# A nanobody against a bacterial HicB-like antitoxin

Target, a HicB-like antitoxin domain-containing protein: MPHYIAIVHKDDSSAYGISFPDLPGCFSAADGEGEILPNAMEALELYFEDVSDHPAPKGIEEVRAMPQIAADLTSGAYLIAVPYRFNGGKSQRVNITLPKGLLRLIDEEAARRKMTRSAFIGQAAEREVLE

Starting nanobody: QVQLQESGGGLVQPGGSLRLSCAASGFTFSKYIMSWVRQAPGEGREWVSTIFWSGRYPYYADSVKGRFTIARDNVKNTLYLLMDSLKSDDTAVYYCARNKPYNPPYDYWGQGTQVTVSS

Computed backbone of the complex, before any changes:
């Protein structure tokens, strides 16, 4: 699963600002630390909605070396790695057949994680494809 | 009701300068991320620049970096774009937009102001 590096900063307000050096025009914000990663992930999904071209993400050392980022880091900003799910956000309806016992296990685990059947299957498949 | 009113566009020669302004009303301006987005004839909208709440963190598209300066005045509720070293490729309608972190990424737009760079 690819990760895009985001820079997180906080100015005189209580909100956190989030920007992506690799992704011109991709910005987010969070009121508390707990919302930083979820909001950054949502911003990536929005940025790549209906987009087939995805820039190759830079590594953290490459981003750290960028002059504008280096300046922000000395002012107290920091970097995080934000995972991006490559499926593009749009769902396509498909029909599949699974063994009854396996399907029951999928449904039990999806329910335990508060996910739909489709969301669980998609997440598991994504892990296998990206490895 | 949210209103964004751009001004300051016009005709300039290559290498010239313009300052765009965007007067904001109907919301707490200092709580929002603000952006400039442009649209050339026959083309899609192109992000130009964004500035966070206090004005401390400006960001620019590569095509304008080093030539354009975004600023905001939270007392006057006004967003600015200072454009220097203008090129013919900068010819577009320039829009002021209010950002949000979820779909759609901009919830309010101004009417736009025309910038034309021509010799």
């Amino acid at each position: 699963m690819p990760h895009y590096i985001a820079i997180v900063h906080k100015d005189d307000s209580s909100a956190y600002g989030i920007s992506f050096p690799d992704l011109p025009g991709c910005f987010s914000a969070a009121d508390g630390e707990g919302e930083i990663l979820p909001n950054a992930m949502e911003a990536l999904e929005l940025y790549f909605e209906d987009v087939s071209d995805h820039p190759a993400p830079k590594g953290i050392e490459e981003v750290r070396a960028m002059p504008q980022i280096a300046a922000d880091l000395t002012s107290g900003a920091y970097l995080i790695a934000v995972p991006y799910r490559f499926n593009g956000g749009k769902s396509q309806r498909v029909n599949i057949t699974l063994p009854k016992g396996l399907l029951r296990l999928i449904d039990e685990e999806a329910a335990r994680r508060k996910m739909t059947r489709s969301a669980f299957i998609g997440q598991a498949a994504e892990r296998e494809v990206l490895e | 009701q949210v209103q964004l009113q751009e001004s300051g566009g016009g005709l300039v020669q290559p290498g010239g300068s313009l300052r765009l302004s965007c007067a904001a009303s109907g919301f707490t301006f200092s709580k929002y991320i603000m952006s400039w987005v442009r649209q050339a004839p026959g083309e899609g909208r192109e992000w130009v620049s964004t500035i966070f709440w206090s004005g401390r963190y400006p960001y620019y598209a590569d095509s304008v970096k080093g030539r354009f300066t975004i600023a905001r005045d939270n007392v006057k509720n006004t967003l600015y774009l200072l454009m220097d070293s203008l090129k013919s490729d900068d010819t577009a309608v320039y829009y002021c937009a209010r950002n949000k972190p979820y779909n759609p990424p901009y919830d309010y737009w101004g009417q736009g102001t025309q910038v034309t760079v021509s010799s």

The site spanned target strands carrying His9, Gly17 and Phe27 to Ala29, their adjoining loops, and a helix bearing Glu42 and Leu46. The nanobody's CDR2 and framework Trp47 covered the strand side, while CDR3 reached toward the helix. Numbering is sequential along each chain rather than by an antibody scheme, and every change was in the nanobody. All structures and effects on binding were computed, not measured.

## The CDR loops over the strands

The first mutant, Phe52Leu with Trp53Leu in CDR2, scored below the starting design, which remained the reference. Phe52 had rested on target His9, Gly17 and Phe27, and Trp53 on target Ala15 to Gly17 and Ala29. The mutant could not be placed reliably. Flat rings probably cover the shallow surface around a glycine better than branched leucines do.

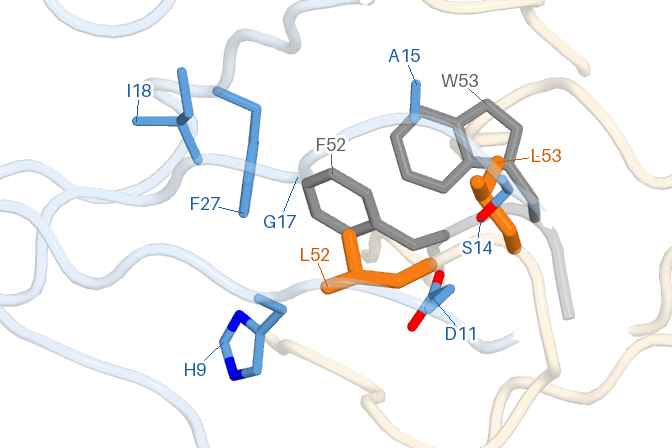
Phe52Leu and Trp53Leu, with old side chains gray, new ones orange, and target residues including His9, Gly17 and Phe27 blue. Each close-up shows one of several predicted models, with close polar atoms joined by dashes; the discussion ignores those that don't recur across predictions.

Computed binding went down sharply with Phe52Val plus the CDR3 changes Pro101Lys and Tyr102Phe. Besides removing the Phe52 ring, this replaced a proline lying against target Ser28 and a tyrosine that grazed target Glu42. No trustworthy complex emerged, and the loss could not be assigned to one change.

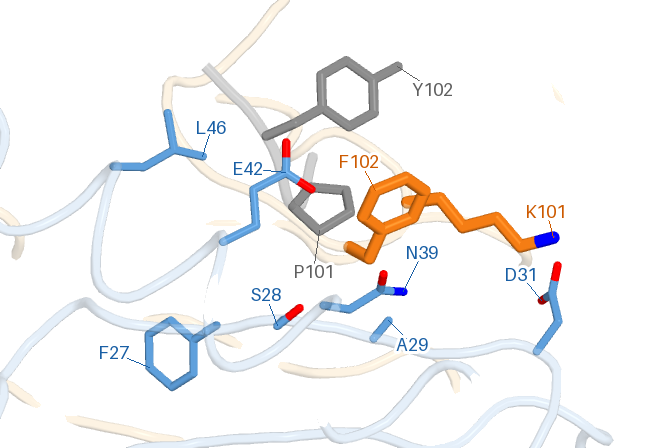
Pro101Lys and Tyr102Phe, laid onto the earlier pose, near target Ser28, Asp31 and Glu42.

Tyr57Leu in CDR2 with Asn103Trp in CDR3 was predicted to bind worse. Tyr57 had lain against target His9 and Asp72, and Asn103 against target Leu46. The new arrangement was uncertain, so a missing ring or extra bulk beside the helix were only possible explanations.

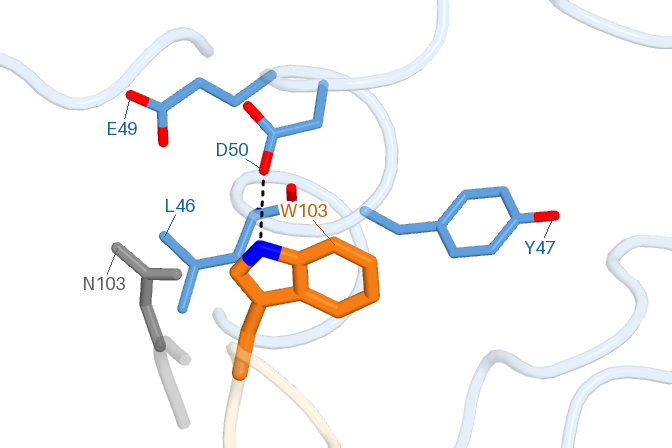
Asn103Trp near target Leu46, Tyr47, Glu49 and Asp50.

For Ile33Asn in CDR1 with Pro101Met, the predicted effect was strongly negative. Ile33 had lightly touched target Ser28 and Ala29, near the Pro101 contact. Added polarity or a longer side chain may have disturbed this patch, but there was no dependable model to tell.

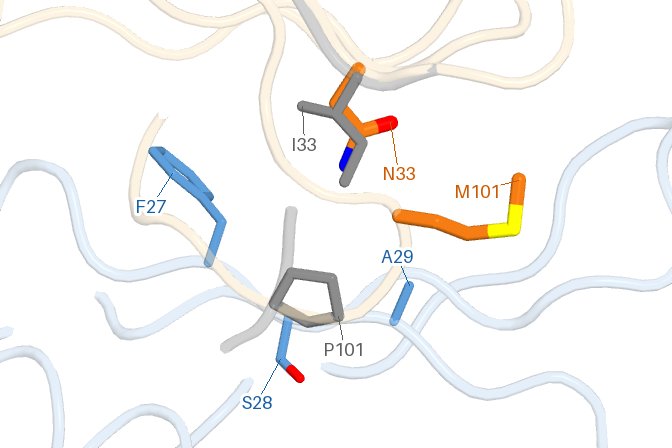
Ile33Asn and Pro101Met, laid onto the earlier pose, beside target Phe27, Ser28 and Ala29.

## The far end of CDR2

Pro58Ile scored above the starting design and became the reference. The proline had made no lasting target contact, whereas the backbone of Ile58 hydrogen-bonded to target Gln68. Since the new contact used the main chain, the gain may have reflected backbone geometry more than hydrophobic packing.

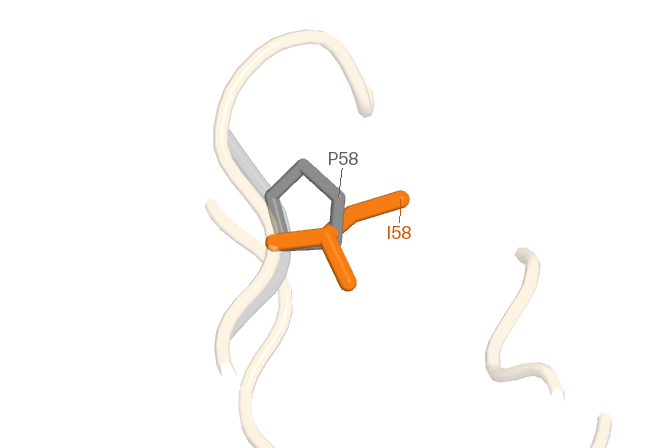
Pro58Ile, with no target residue near enough to be drawn.

Tyr57Phe left computed binding about the same and was not kept. The ring still met target His9 and Asp72 and also touched Asp11, suggesting that the tyrosine hydroxyl was dispensable.

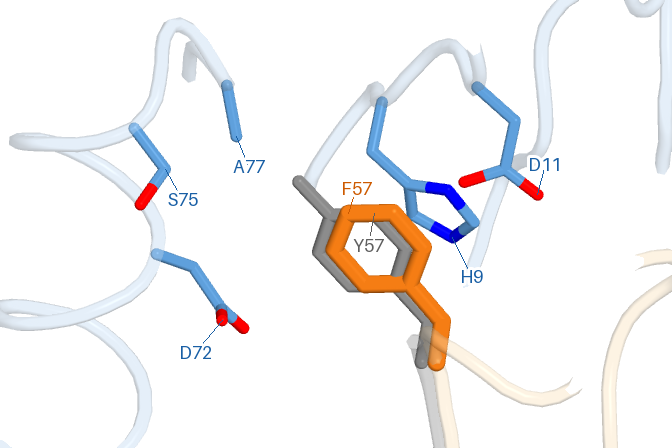
Tyr57Phe among target His9, Asp11 and Asp72.

A mutant combining Lys31Asn in CDR1, Tyr57Asn and Tyr102Phe was predicted to bind far worse. Nanobody Lys31 had no consistent partner, but in this reference Tyr102 lay along target Ala29 to Asp31 and hydrogen-bonded to Asp31. Losing that hydroxyl, or the Tyr57 ring, could have mattered, although the mutant's placement was too uncertain to say.

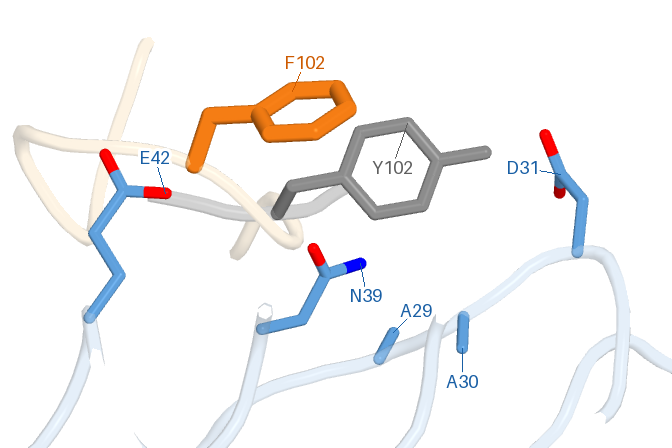
Tyr102Phe near target Ala29, Ala30 and Asp31.

## Around target Phe27

With Asn99Gln in CDR3, computed binding went up, and the change was carried forward. Asn99 had not steadily engaged the target, while Gln99 packed against target Phe27 and hydrogen-bonded to its backbone. The extra methylene apparently brought the amide within reach, outweighing the loss of Tyr102 packing on target Ala30 and of Asn103 on target Glu42.

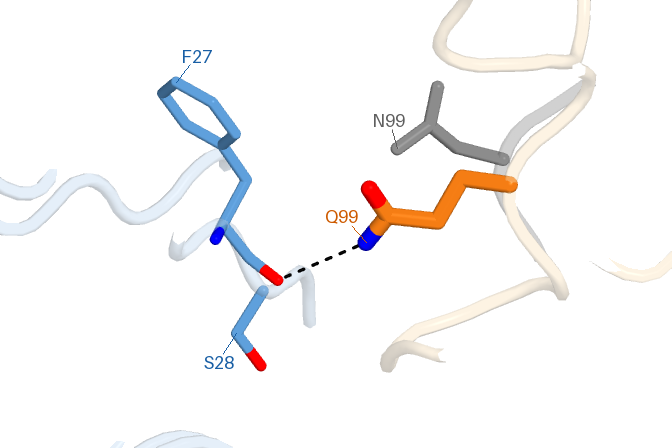
Asn99Gln beside target Phe27 and Ser28.

Thr50Trp and Ser54Lys in CDR2, together with Gln99Leu, scored far below the reference. Thr50 and Gln99 had both touched target Phe27, and Ser54 had hydrogen-bonded to target Asp11. No convincing pose was found. Tryptophan may have crowded the target's ring, and leucine lacks glutamine's hydrogen-bonding amide, but the changes were not tested separately.

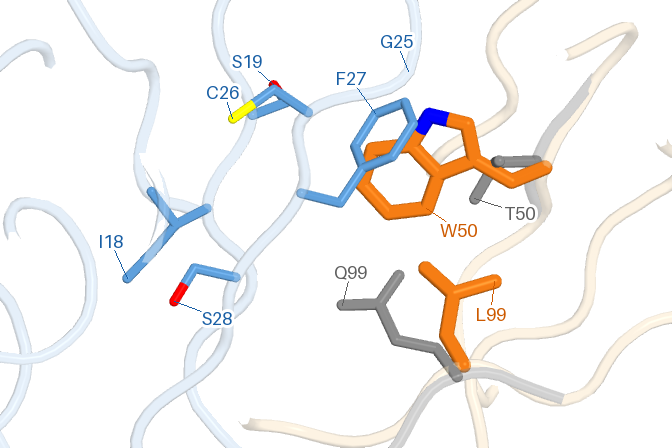
Thr50Trp and Gln99Leu, laid onto the earlier pose, near target Ser19, Phe27 and Ser28.

## CDR3 between strand and helix

Ile58Pro, Tyr102His and Asn103Ser together had little predicted effect, and the reference stood. His102 bonded to the backbone of target Ala29, replacing the tyrosine's broader contacts with target Ser28, Ala29 and Asp31. Asn103 had hydrogen-bonded to target Ser28 and Glu42, whereas Ser103 only brushed target Phe27 and Leu46. The contacts did not explain why these losses were tolerated. Pro58 also kept the backbone bond to target Gln68, so that bond did not require isoleucine.

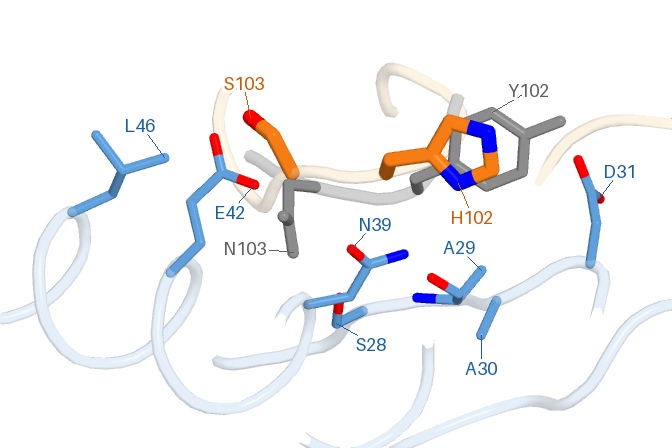
Tyr102His and Asn103Ser near target Ser28, Ala29, Asp31 and Glu42.

Tyr102Lys with Pro105Leu was predicted to bind better and became the reference. Of the tyrosine's contacts, Lys102 retained only the backbone bond to target Ser28. Leu105 reached target Leu46 where the proline had lacked a steady partner, and nanobody Pro104 joined it. This hydrophobic contact was a plausible source of the gain, though neither change was isolated.

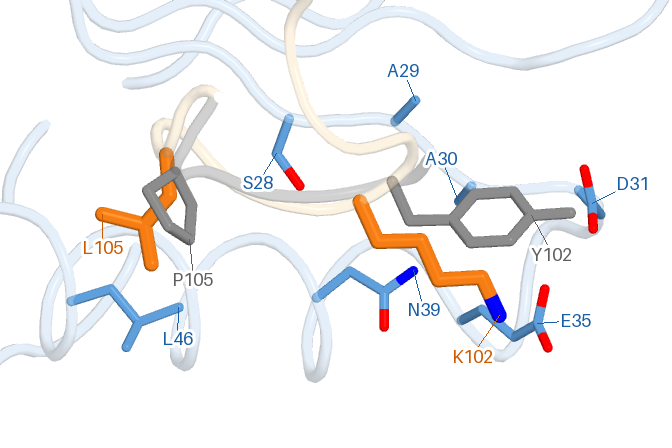
Tyr102Lys and Pro105Leu near target Ser28, Asp31, Asn39 and Leu46.

Lys102His scored about level with the reference, so lysine stayed. Histidine preserved the backbone bond to target Ser28 and added packing on Ala29. In this pose, the main chain seemed to matter more than the choice between these side chains.

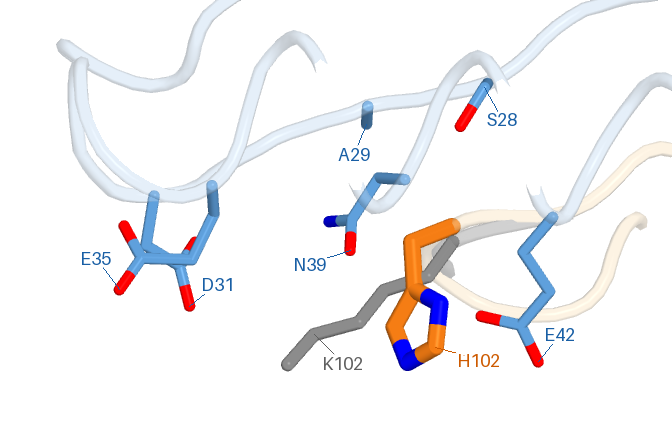
Lys102His near target Ser28, Ala29 and Asn39.

The predicted effect of Tyr32Asp in CDR1 with Pro101Gly and Tyr106Gly was positive, and all three were kept. The nanobody shifted on the target. Positions 32 and 101 had lacked stable contacts in the preceding reference; now Asp32 grazed target Ala15, and the Gly101 backbone bonded to target Ser28. Gly106 gave up the tyrosine's faint contact with target Gly25.

Nanobody Lys31 gained packing on target Ser14 and a main-chain bond with target Ala15, while Ile33 settled on target Gly17. In exchange, Trp53 left target Ala29, and Ser54 and Ile58 lost their respective bonds to target Asp11 and Gln68. The glycines may have given CDR3 the freedom for this reseating, but the credit belonged to the combination.

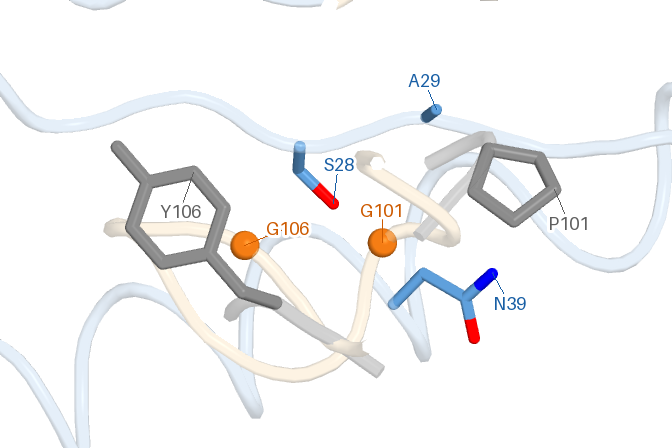
Pro101Gly and Tyr106Gly, with the old nanobody laid onto the new pose, near target Ser28, Ala29 and Asn39.

Gly101Trp sent computed binding down steeply. Its own backbone bond to target Ser28 survived, but Gln99 lost its packing on that serine, Lys102 its bond to target Asn39, and Pro104 its main-chain bond with target Phe27. The indole probably displaced the surrounding loop, which would also fit the poor results of the combinations carrying lysine or methionine here.

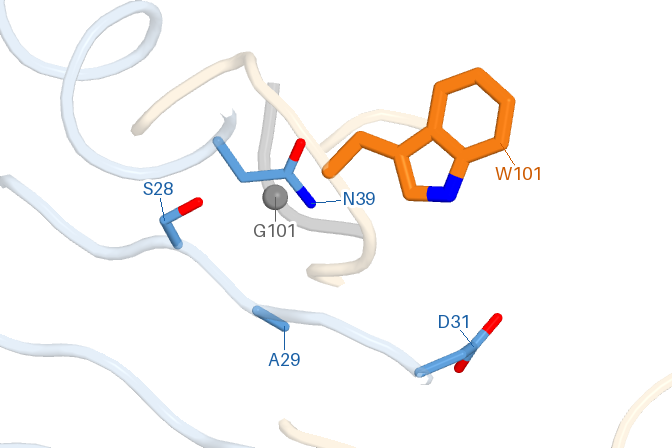
Gly101Trp near target Ser28, Ala29, Asp31 and Asn39.

Lys102Tyr scored below the reference and was dropped. In the shifted pose, lysine had hydrogen-bonded to target Asn39 and formed a salt bridge with target Glu42. Tyrosine kept only the packing on Glu42, and nanobody Gln99 lost its hold on target Phe27 and Ser28. The positive charge thus appeared useful once the loop presented it to the helix.

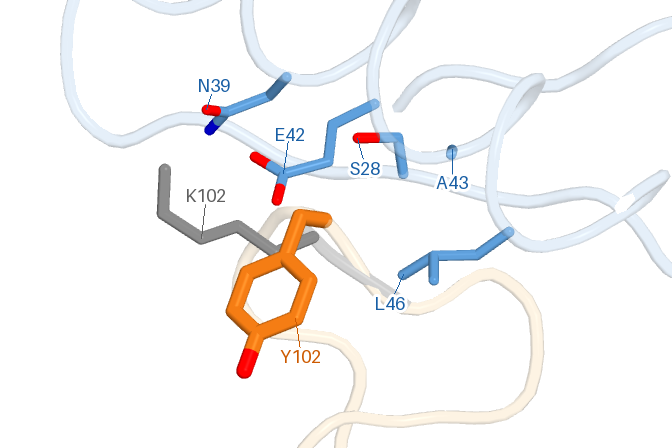
Lys102Tyr near target Asn39, Glu42 and Leu46.

## The whole interface

The best design carried Tyr32Asp, Pro58Ile, Asn99Gln, Pro101Gly, Tyr102Lys, Pro105Leu and Tyr106Gly. It was predicted to bind far better than the starting nanobody, with a confidently modelled interface.

Its sequence: QVQLQESGGGLVQPGGSLRLSCAASGFTFSKDIMSWVRQAPGEGREWVSTIFWSGRYIYYADSVKGRFTIARDNVKNTLYLLMDSLKSDDTAVYYCARQKGKNPLGDYWGQGTQVTVSS

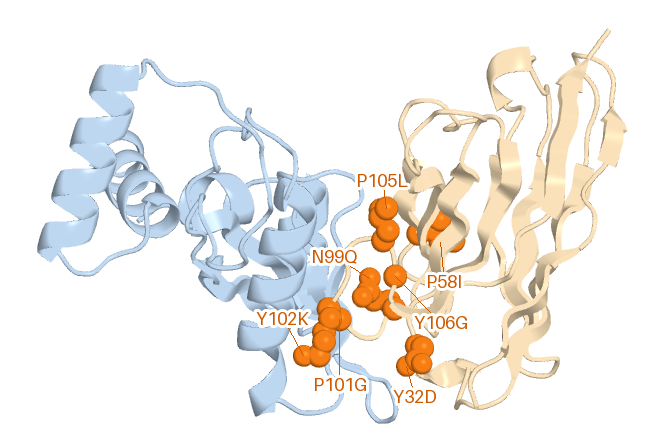
The final complex, with the target pale blue, the nanobody pale orange, and side chains that differ from the start as orange spheres.

Over the target's strands, the predictions favored aromatic side chains at nanobody positions 52, 53 and 57, with tyrosine or phenylalanine serving at 57. Target Phe27 was enclosed by nanobody Trp47, Thr50, Phe52 and Tyr59, and by a glutamine at 99 long enough to reach its backbone. In CDR3, they favored a compact glycine at 101 and, in the final pose, lysine at 102 facing target Asn39 and Glu42. Nanobody Lys100 paired with target Asp31, Pro104 nestled against target Ala43, Leu46 and Tyr47, and the Lys31 backbone held target Ala15.

The predictions argued most directly against bulk at 101 and against restoring tyrosine at 102 once the salt bridge had formed. Removing the CDR2 rings, enlarging Thr50 or taking the amide from Gln99 also looked unfavorable, though that evidence came only from combined changes.